# A nanobody against a GYD domain protein, replacement by replacement

The surface this nanobody covered ran from a helical region onto neighbouring strands, mixing hydrophobic side chains, acidic groups and exposed backbone. It belonged to a GYD domain-containing protein from a Chloroflexota bacterium.

Target sequence: MSTRVALIVIGTFKQDWFGLAPVAQSDFVARVGKIADAAGLEPQTGYRLTATPGAFLEVWEGADRTAVDQAVRELQAMGYTRYIDARWLIGEREVGEPKVRASRSTNGPKVRRR

Starting nanobody: QVQLQESGGGLVQAGGSLRLSCAASGNIERFPAMGWYRQAPGKEREFVASITRGGSTKYADSVKGRFTISRDNAKNTVYLQMNSLKPEDTAVYYCAVFKSPLAEFLGLPDYWGQGTQVTVSS

A model of the two together, with the target as the first chain:
Amino acid sequence: MSTRVALIVIGTFKQDWFGLAPVAQSDFVARVGKIADAAGLEPQTGYRLTATPGAFLEVWEGADRTAVDQAVRELQAMGYTRYIDARWLIGEREVGEPKVRASRSTNGPKVRRR
Amino acid sequence: QVQLQESGGGLVQAGGSLRLSCAASGNIERFPAMGWYRQAPGKEREFVASITRGGSTKYADSVKGRFTISRDNAKNTVYLQMNSLKPEDTAVYYCAVFKSPLAEFLGLPDYWGQGTQVTVSS
């Protein structure tokens, strides 16, 4: 089982977005979805951010860092940031330190950990 | 690619009820949201209701309190229960899928069904 990688996008629509005809807005959204699909990204969740009009957060998950990096490059190449002021955050699942069977005894020097 | 098939439309008297179904060809838990839109003759397609993967719902003001959207993940199906129907509800009803949170936020569905006719007579 491989560790999956998150792509978090925090974005705010820019003025140029609002100048697009409705069909161009739909084409943009469809192209974003196609790029995500091609990279194998799965949509996880999204939020409208309430402090700033037009701001949003969305989370995607991919198989590995390479898939996420490729998707970001393609989104940037297609002009994503002309319409969205975007901050890209990439995260890996953070698991606590691997569970090693730990001694529960703290009573003495018979535990040889350092 | 997902395919969407609506069913349950028909002719009903004002005050009556109908339940629309939208069966999806894929696992609907993958999608952030699904919804229903409608288009009356000579009008633009308008939002009716949506439901997120987490179960949160939204409704157009004109249908609040009368329509209920729900989902059955095991059947890959989304439903629209329409009560207290009015002649103004007459339209072709379309099932819709939002493939991304961005699509949902913008109200711009990625996939549409073929539509089912609902006719409410007075």

Residues are numbered sequentially along each chain, without an antibody numbering scheme. All structures and outcomes were computed rather than measured, by comparing predicted interfaces. Each mutant was built on the best design so far and judged against it.

## 1. Phe105→Tyr and Leu106→Gly

In the binder's CDR3 loop, Phe105 lay against target Arg48 and Phe56, its backbone hydrogen-bonding to Arg48, while Leu106 touched Phe13 and Trp17. Once both replacements were introduced, the predicted interaction weakened, and they were dropped.

The mutant could not be placed reliably. Glycine removes a hydrophobic side chain and tyrosine adds a polar hydroxyl, so either could have been responsible.

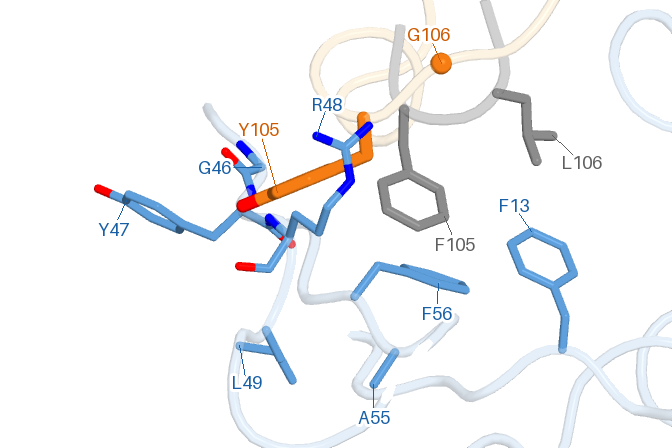
Phe105→Tyr and Leu106→Gly, laid onto the earlier pose near target Phe13, Arg48 and Phe56, with old side chains gray, new ones orange and target residues blue. Each close-up shows one of several predicted models, with close polar atoms joined by dashes; a bond that most other predictions lack is treated as absent in the text.

## 2. Leu102→Phe and Phe105→Arg

Binder Leu102, also in CDR3, touched target Phe13 and Phe56 and made a backbone hydrogen bond to Glu58; Phe105 rested on Arg48 and Phe56. This pair was predicted to lower affinity and was discarded.

No dependable pose emerged. Crowding at 102 or a positive charge beside target Arg48 were both plausible causes.

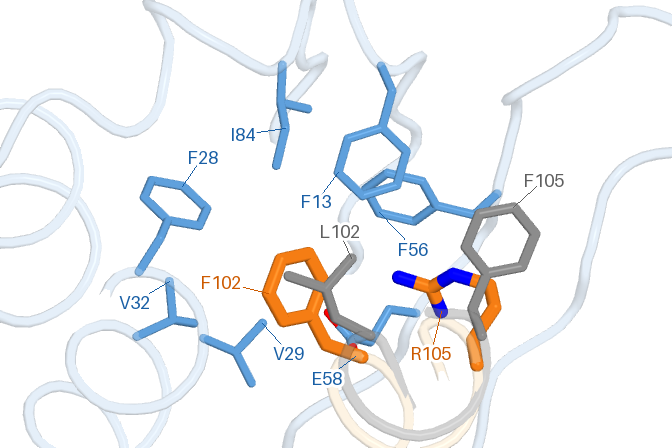
Leu102→Phe and Phe105→Arg, with target Phe13, Phe56 and Glu58.

## 3. Leu102→Ile and Leu108→Tyr

Binder Leu102 sat against target Phe13 and Phe56, and Leu108, later in CDR3, against helical Gln25 and Val29. These replacements greatly boosted predicted binding, giving a new best design so far.

Ile102 lost Phe13 but packed against Phe56 and Glu58, keeping its backbone bond. Tyr108 retained leucine's partners, added Ser26 and hydrogen-bonded to Gln25. A ring with a polar tip plausibly suited this partly polar helix, although this mutant alone could not divide the credit.

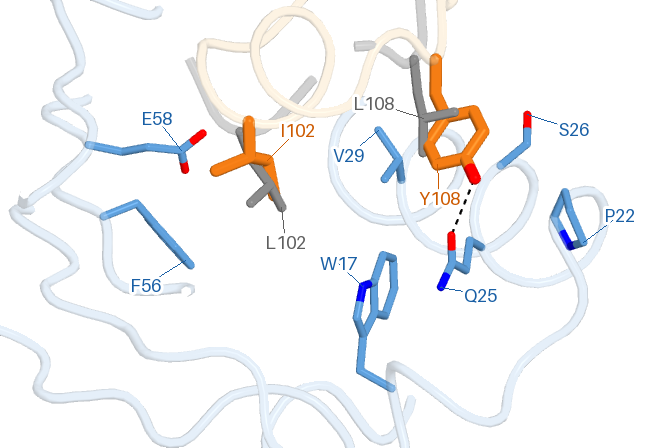
Leu102→Ile and Leu108→Tyr, with target Gln25, Ser26, Val29, Phe56 and Glu58.

## 4. Arg30→Asn

Binder Arg30, in CDR1, now formed a salt bridge with target Asp37. When it became asparagine, modelled binding weakened sharply, so arginine stayed.

Asn30 only grazed Pro43. Elsewhere, binder Lys99 stopped packing against Asp37, and Phe105 lost its backbone bond to Arg48. Short, neutral asparagine could not form the salt bridge, which probably helped hold the binder in position.

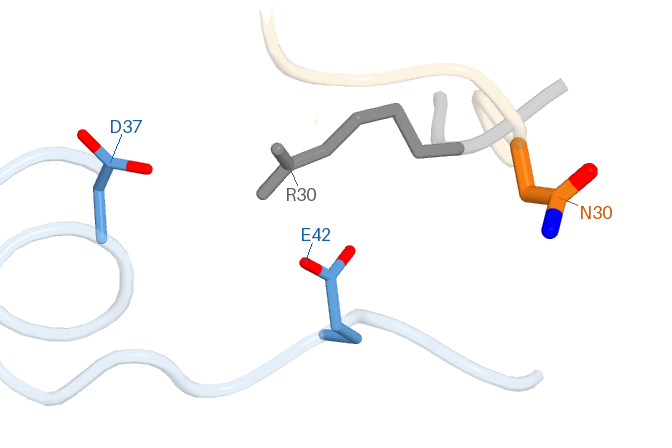
Arg30→Asn, with target Asp37 and Glu42.

## 5. Arg53→His

From CDR2, binder Arg53 hydrogen-bonded to the backbone of target Pro43 and Gln44. With histidine there, the predicted association deteriorated markedly, and the change was rejected.

His53 made no lasting contact, and binder Phe105 lost its packing on Gly46 and its bond to Arg48. Histidine probably lacked the reach to donate hydrogen bonds to those backbone carbonyls.

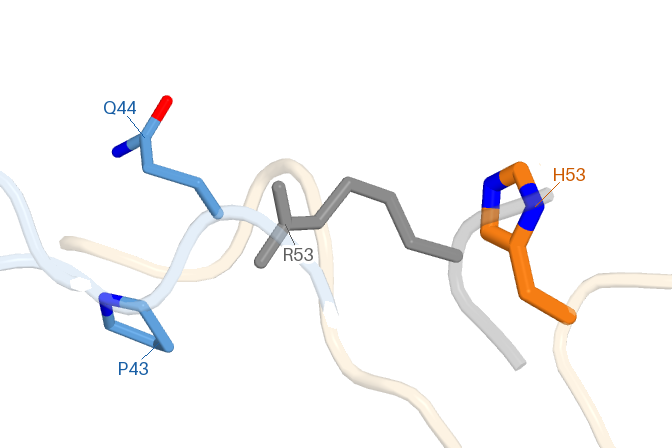
Arg53→His, with target Pro43 and Gln44.

## 6. Leu106→Met

Binder Leu106 nestled against the rings of target Phe13 and Trp17. In short, the prediction for methionine was much worse, and leucine remained.

The complex had no trustworthy pose. Methionine is hydrophobic too, so leucine's branched, less flexible shape may have mattered.

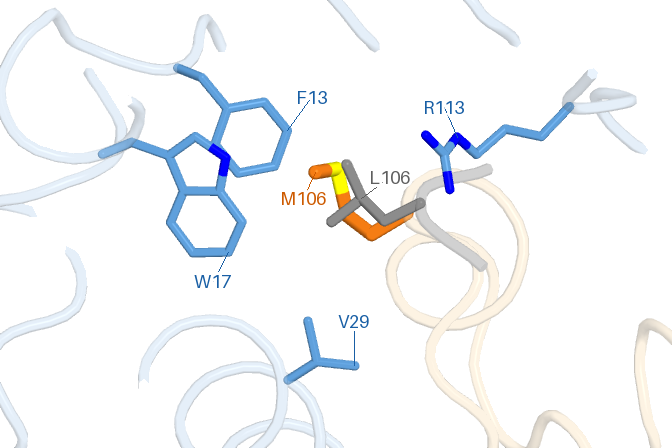
Leu106→Met, with target Phe13, Trp17 and Val29.

## 7. Arg53→Ile

Binder Arg53 still bonded to the backbone of target Pro43 and Gln44. Once isoleucine was introduced, the computed interaction weakened greatly, and arginine was retained.

No reliable placement was found. Isoleucine's side chain cannot donate hydrogen bonds, which, like the histidine result, suggested that this site needed a long donor.

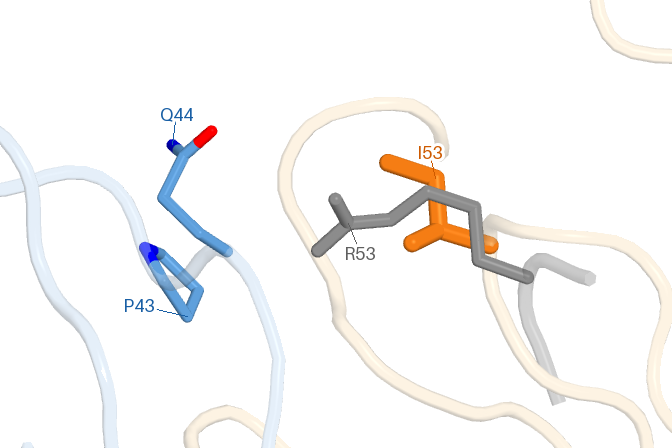
Arg53→Ile, with target Pro43 and Gln44.

## 8. Phe105→Tyr

Binder Phe105 lay across target Gly46, Tyr47, Arg48 and Phe56, with a backbone bond to Arg48. Tyrosine alone was predicted to be strongly affinity-lowering and was set aside.

Tyr105 kept only its packing on Arg48, and binder Arg53 lost its bond to Pro43. The site apparently had little room for a hydroxyl, or no partner for one.

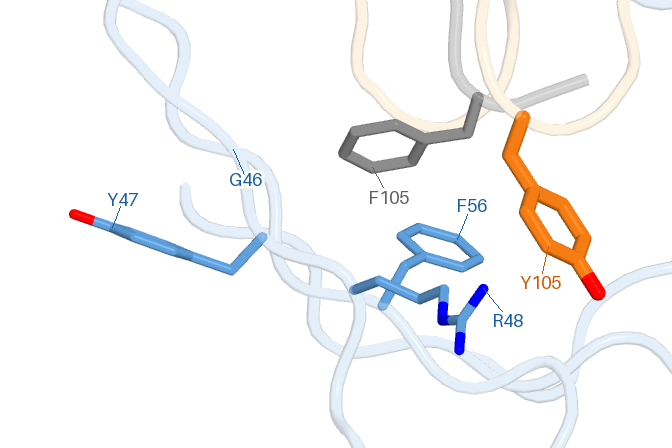
Phe105→Tyr, with target Gly46, Tyr47, Arg48 and Phe56.

## 9. Pro101→Phe

Binder Pro101, in CDR3, touched target Thr45, Gly46 and Glu58. Phenylalanine boosted predicted binding, and this mutant became the best design so far.

Phe101 kept those contacts, extended to Pro43 and Gln44, and made a backbone hydrogen bond to Glu58. The larger ring covered more strand surface, and the backbone gained an NH, which proline lacks; both probably helped.

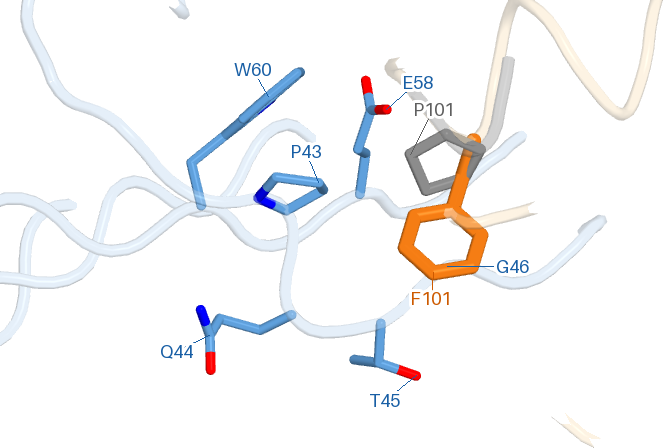
Pro101→Phe, with target Pro43, Gln44, Thr45, Gly46 and Glu58.

## 10. Ile102→Leu

Binder Ile102 touched target Phe56 and bonded through its backbone to Glu58. When leucine was restored, predicted binding persisted about unchanged, so isoleucine stayed.

Leu102 kept both contacts and regained Phe13, while binder Lys58 came near the like-charged target Arg48. Either isomer seemed acceptable, which pointed to Tyr108 as the main source of the third mutant's gain.

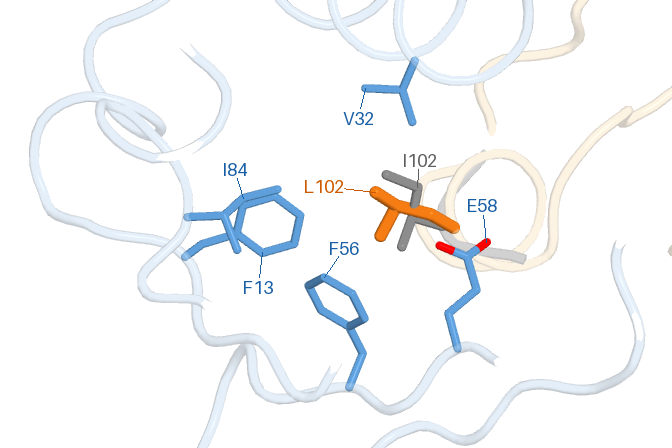
Ile102→Leu, with target Phe13, Phe56 and Glu58.

## 11. Arg30→Phe and Leu106→Ile

Binder Arg30 now bridged to both Asp37 and Glu42 of the target, and Leu106 touched Phe13 and Trp17. With these replacements, the modelled association deteriorated severely, and neither was kept.

The pose was uncertain. Losing the charge and moving the branch point at 106 could each have hurt.

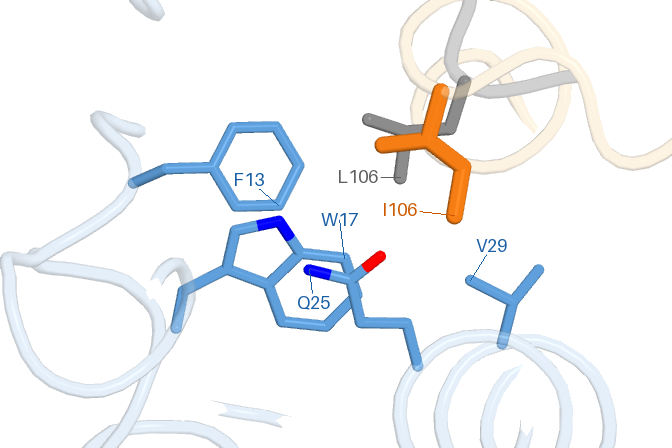
Leu106→Ile, with target Phe13 and Trp17.

## 12. Ala103→Tyr and Tyr108→Met

In CDR3, binder Ala103 just brushed target Val29, while Tyr108 covered Gln25, Ser26 and Val29 and hydrogen-bonded to Gln25. The computed verdict was much worse, and the pair was abandoned.

No convincing complex was obtained. Tyrosine may have crowded the helix at 103, and methionine lacked the ring and hydroxyl at 108, but these effects could not be separated.

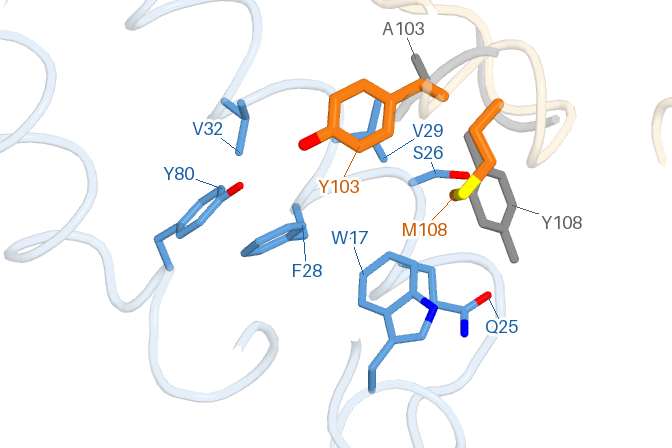
Ala103→Tyr and Tyr108→Met, with target Gln25, Ser26 and Val29.

## 13. Leu106→Trp and Tyr108→Gln

Binder Leu106 rested on target Phe13 and Trp17, and Tyr108 on the helix around Gln25. Once both were replaced, the predicted interaction weakened substantially, so the previous design stood.

Trp106 kept leucine's partners and added Phe18, and binder Ile102 reached Phe13. Gln108 touched Ser26 and Val29 but lost Gln25. The added hydrophobic contacts apparently failed to offset that loss, or tryptophan itself fitted poorly.

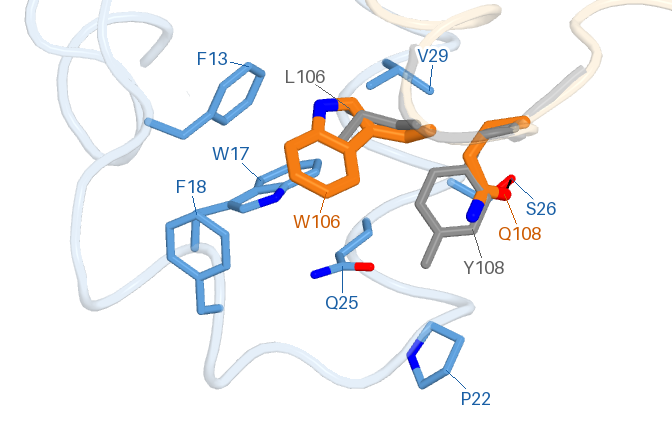
Leu106→Trp and Tyr108→Gln, with target Phe13, Trp17, Phe18, Gln25, Ser26 and Val29.

## 14. Tyr108→Gln

Binder Tyr108 hydrogen-bonded to target Gln25 and packed along Gln25, Ser26 and Val29. Glutamine by itself was predicted to lower affinity greatly and was not adopted.

The binder had no assured position. Glutamine can also hydrogen-bond, so tyrosine's reach and flat ring probably mattered too.

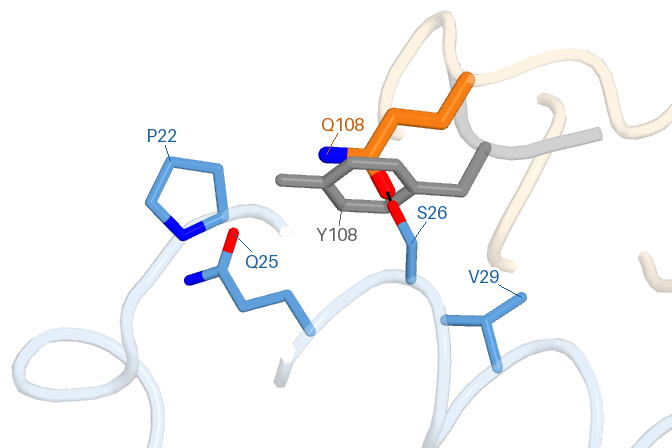
Tyr108→Gln, with target Gln25, Ser26 and Val29.

## 15. Phe105→Ala and Tyr108→Asp

Binder Phe105 spanned target Gly46, Tyr47, Arg48 and Phe56, while Tyr108 held Gln25, Ser26 and Val29. These replacements drastically reduced predicted binding, and both rings were retained.

The pose was again unreliable. The small side chains probably left strand and helix poorly covered, though their separate costs were unknown.

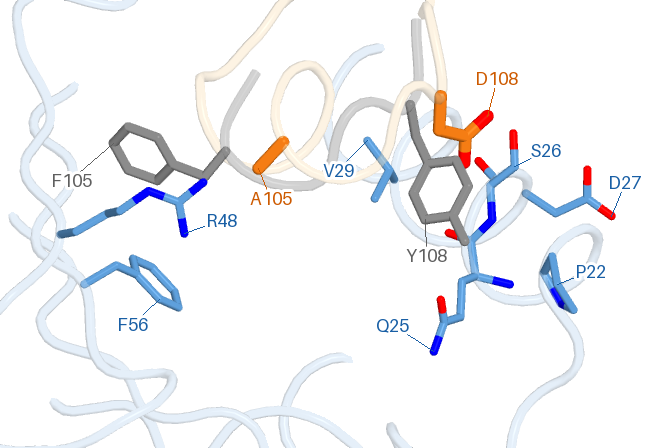
Phe105→Ala and Tyr108→Asp, laid onto the earlier pose near target Gln25, Val29, Arg48 and Phe56.

## 16. Pro32→Tyr

Binder Pro32, in CDR1, touched target Pro43. When tyrosine took its place, modelled binding strengthened, and the replacement was carried forward.

Tyr32 covered Pro43 and Thr45. Binder Phe101 traded Pro43 and Gln44 for Tyr47 and Phe56, Phe105 gained Phe13, and Arg53 lost its bond to Gln44. The gain may have come from both the new ring and this repacking among aromatic residues.

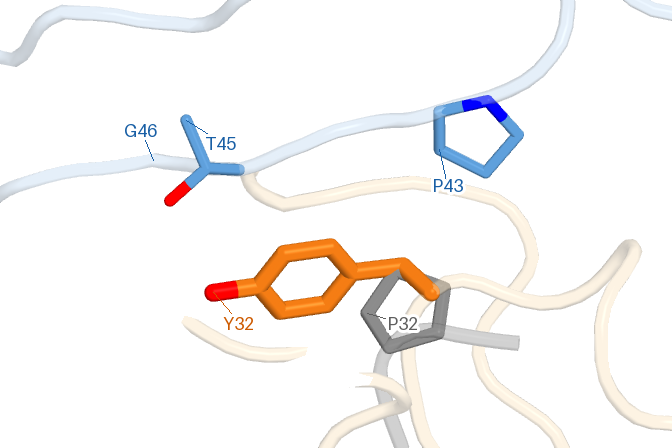
Pro32→Tyr, with target Pro43, Thr45 and Gly46.

## What the predictions favored

The best design overall carried Pro32→Tyr, Pro101→Phe, Leu102→Ile and Leu108→Tyr. Its interface was confidently modelled, and its predicted binding was far better than the starting nanobody's.

Final nanobody: QVQLQESGGGLVQAGGSLRLSCAASGNIERFYAMGWYRQAPGKEREFVASITRGGSTKYADSVKGRFTISRDNAKNTVYLQMNSLKPEDTAVYYCAVFKSFIAEFLGYPDYWGQGTQVTVSS

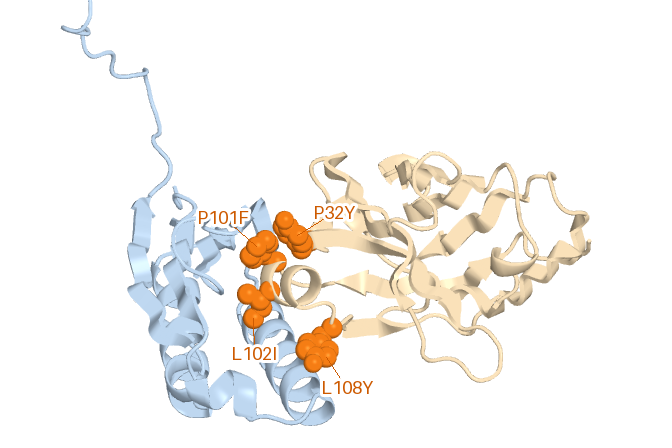
The final complex, with the target pale blue, the binder pale orange and the replaced side chains as orange spheres.

The predictions favored a hydrophobic CDR3: phenylalanine at 101 over target Gly46, Tyr47 and Phe56, with a backbone bond to Glu58; isoleucine or leucine at 102 against Phe56; phenylalanine at 105 against Phe13 and Arg48; and leucine at 106 against Phe13 and Trp17. Tyrosine suited both 108, where it bonded to target Gln25, and 32, over Pro43 and Thr45.

Around these, the predictions favored long, positive side chains: binder Arg30 for target Asp37, and Arg53 for the Pro43 backbone. Binder Lys99 also paired with Asp37 and Ser100 touched Trp60, though neither was varied. The changes to avoid were shortening or neutralizing either arginine, removing the ring at 108, and even conservative swaps such as tyrosine at 105 or methionine at 106.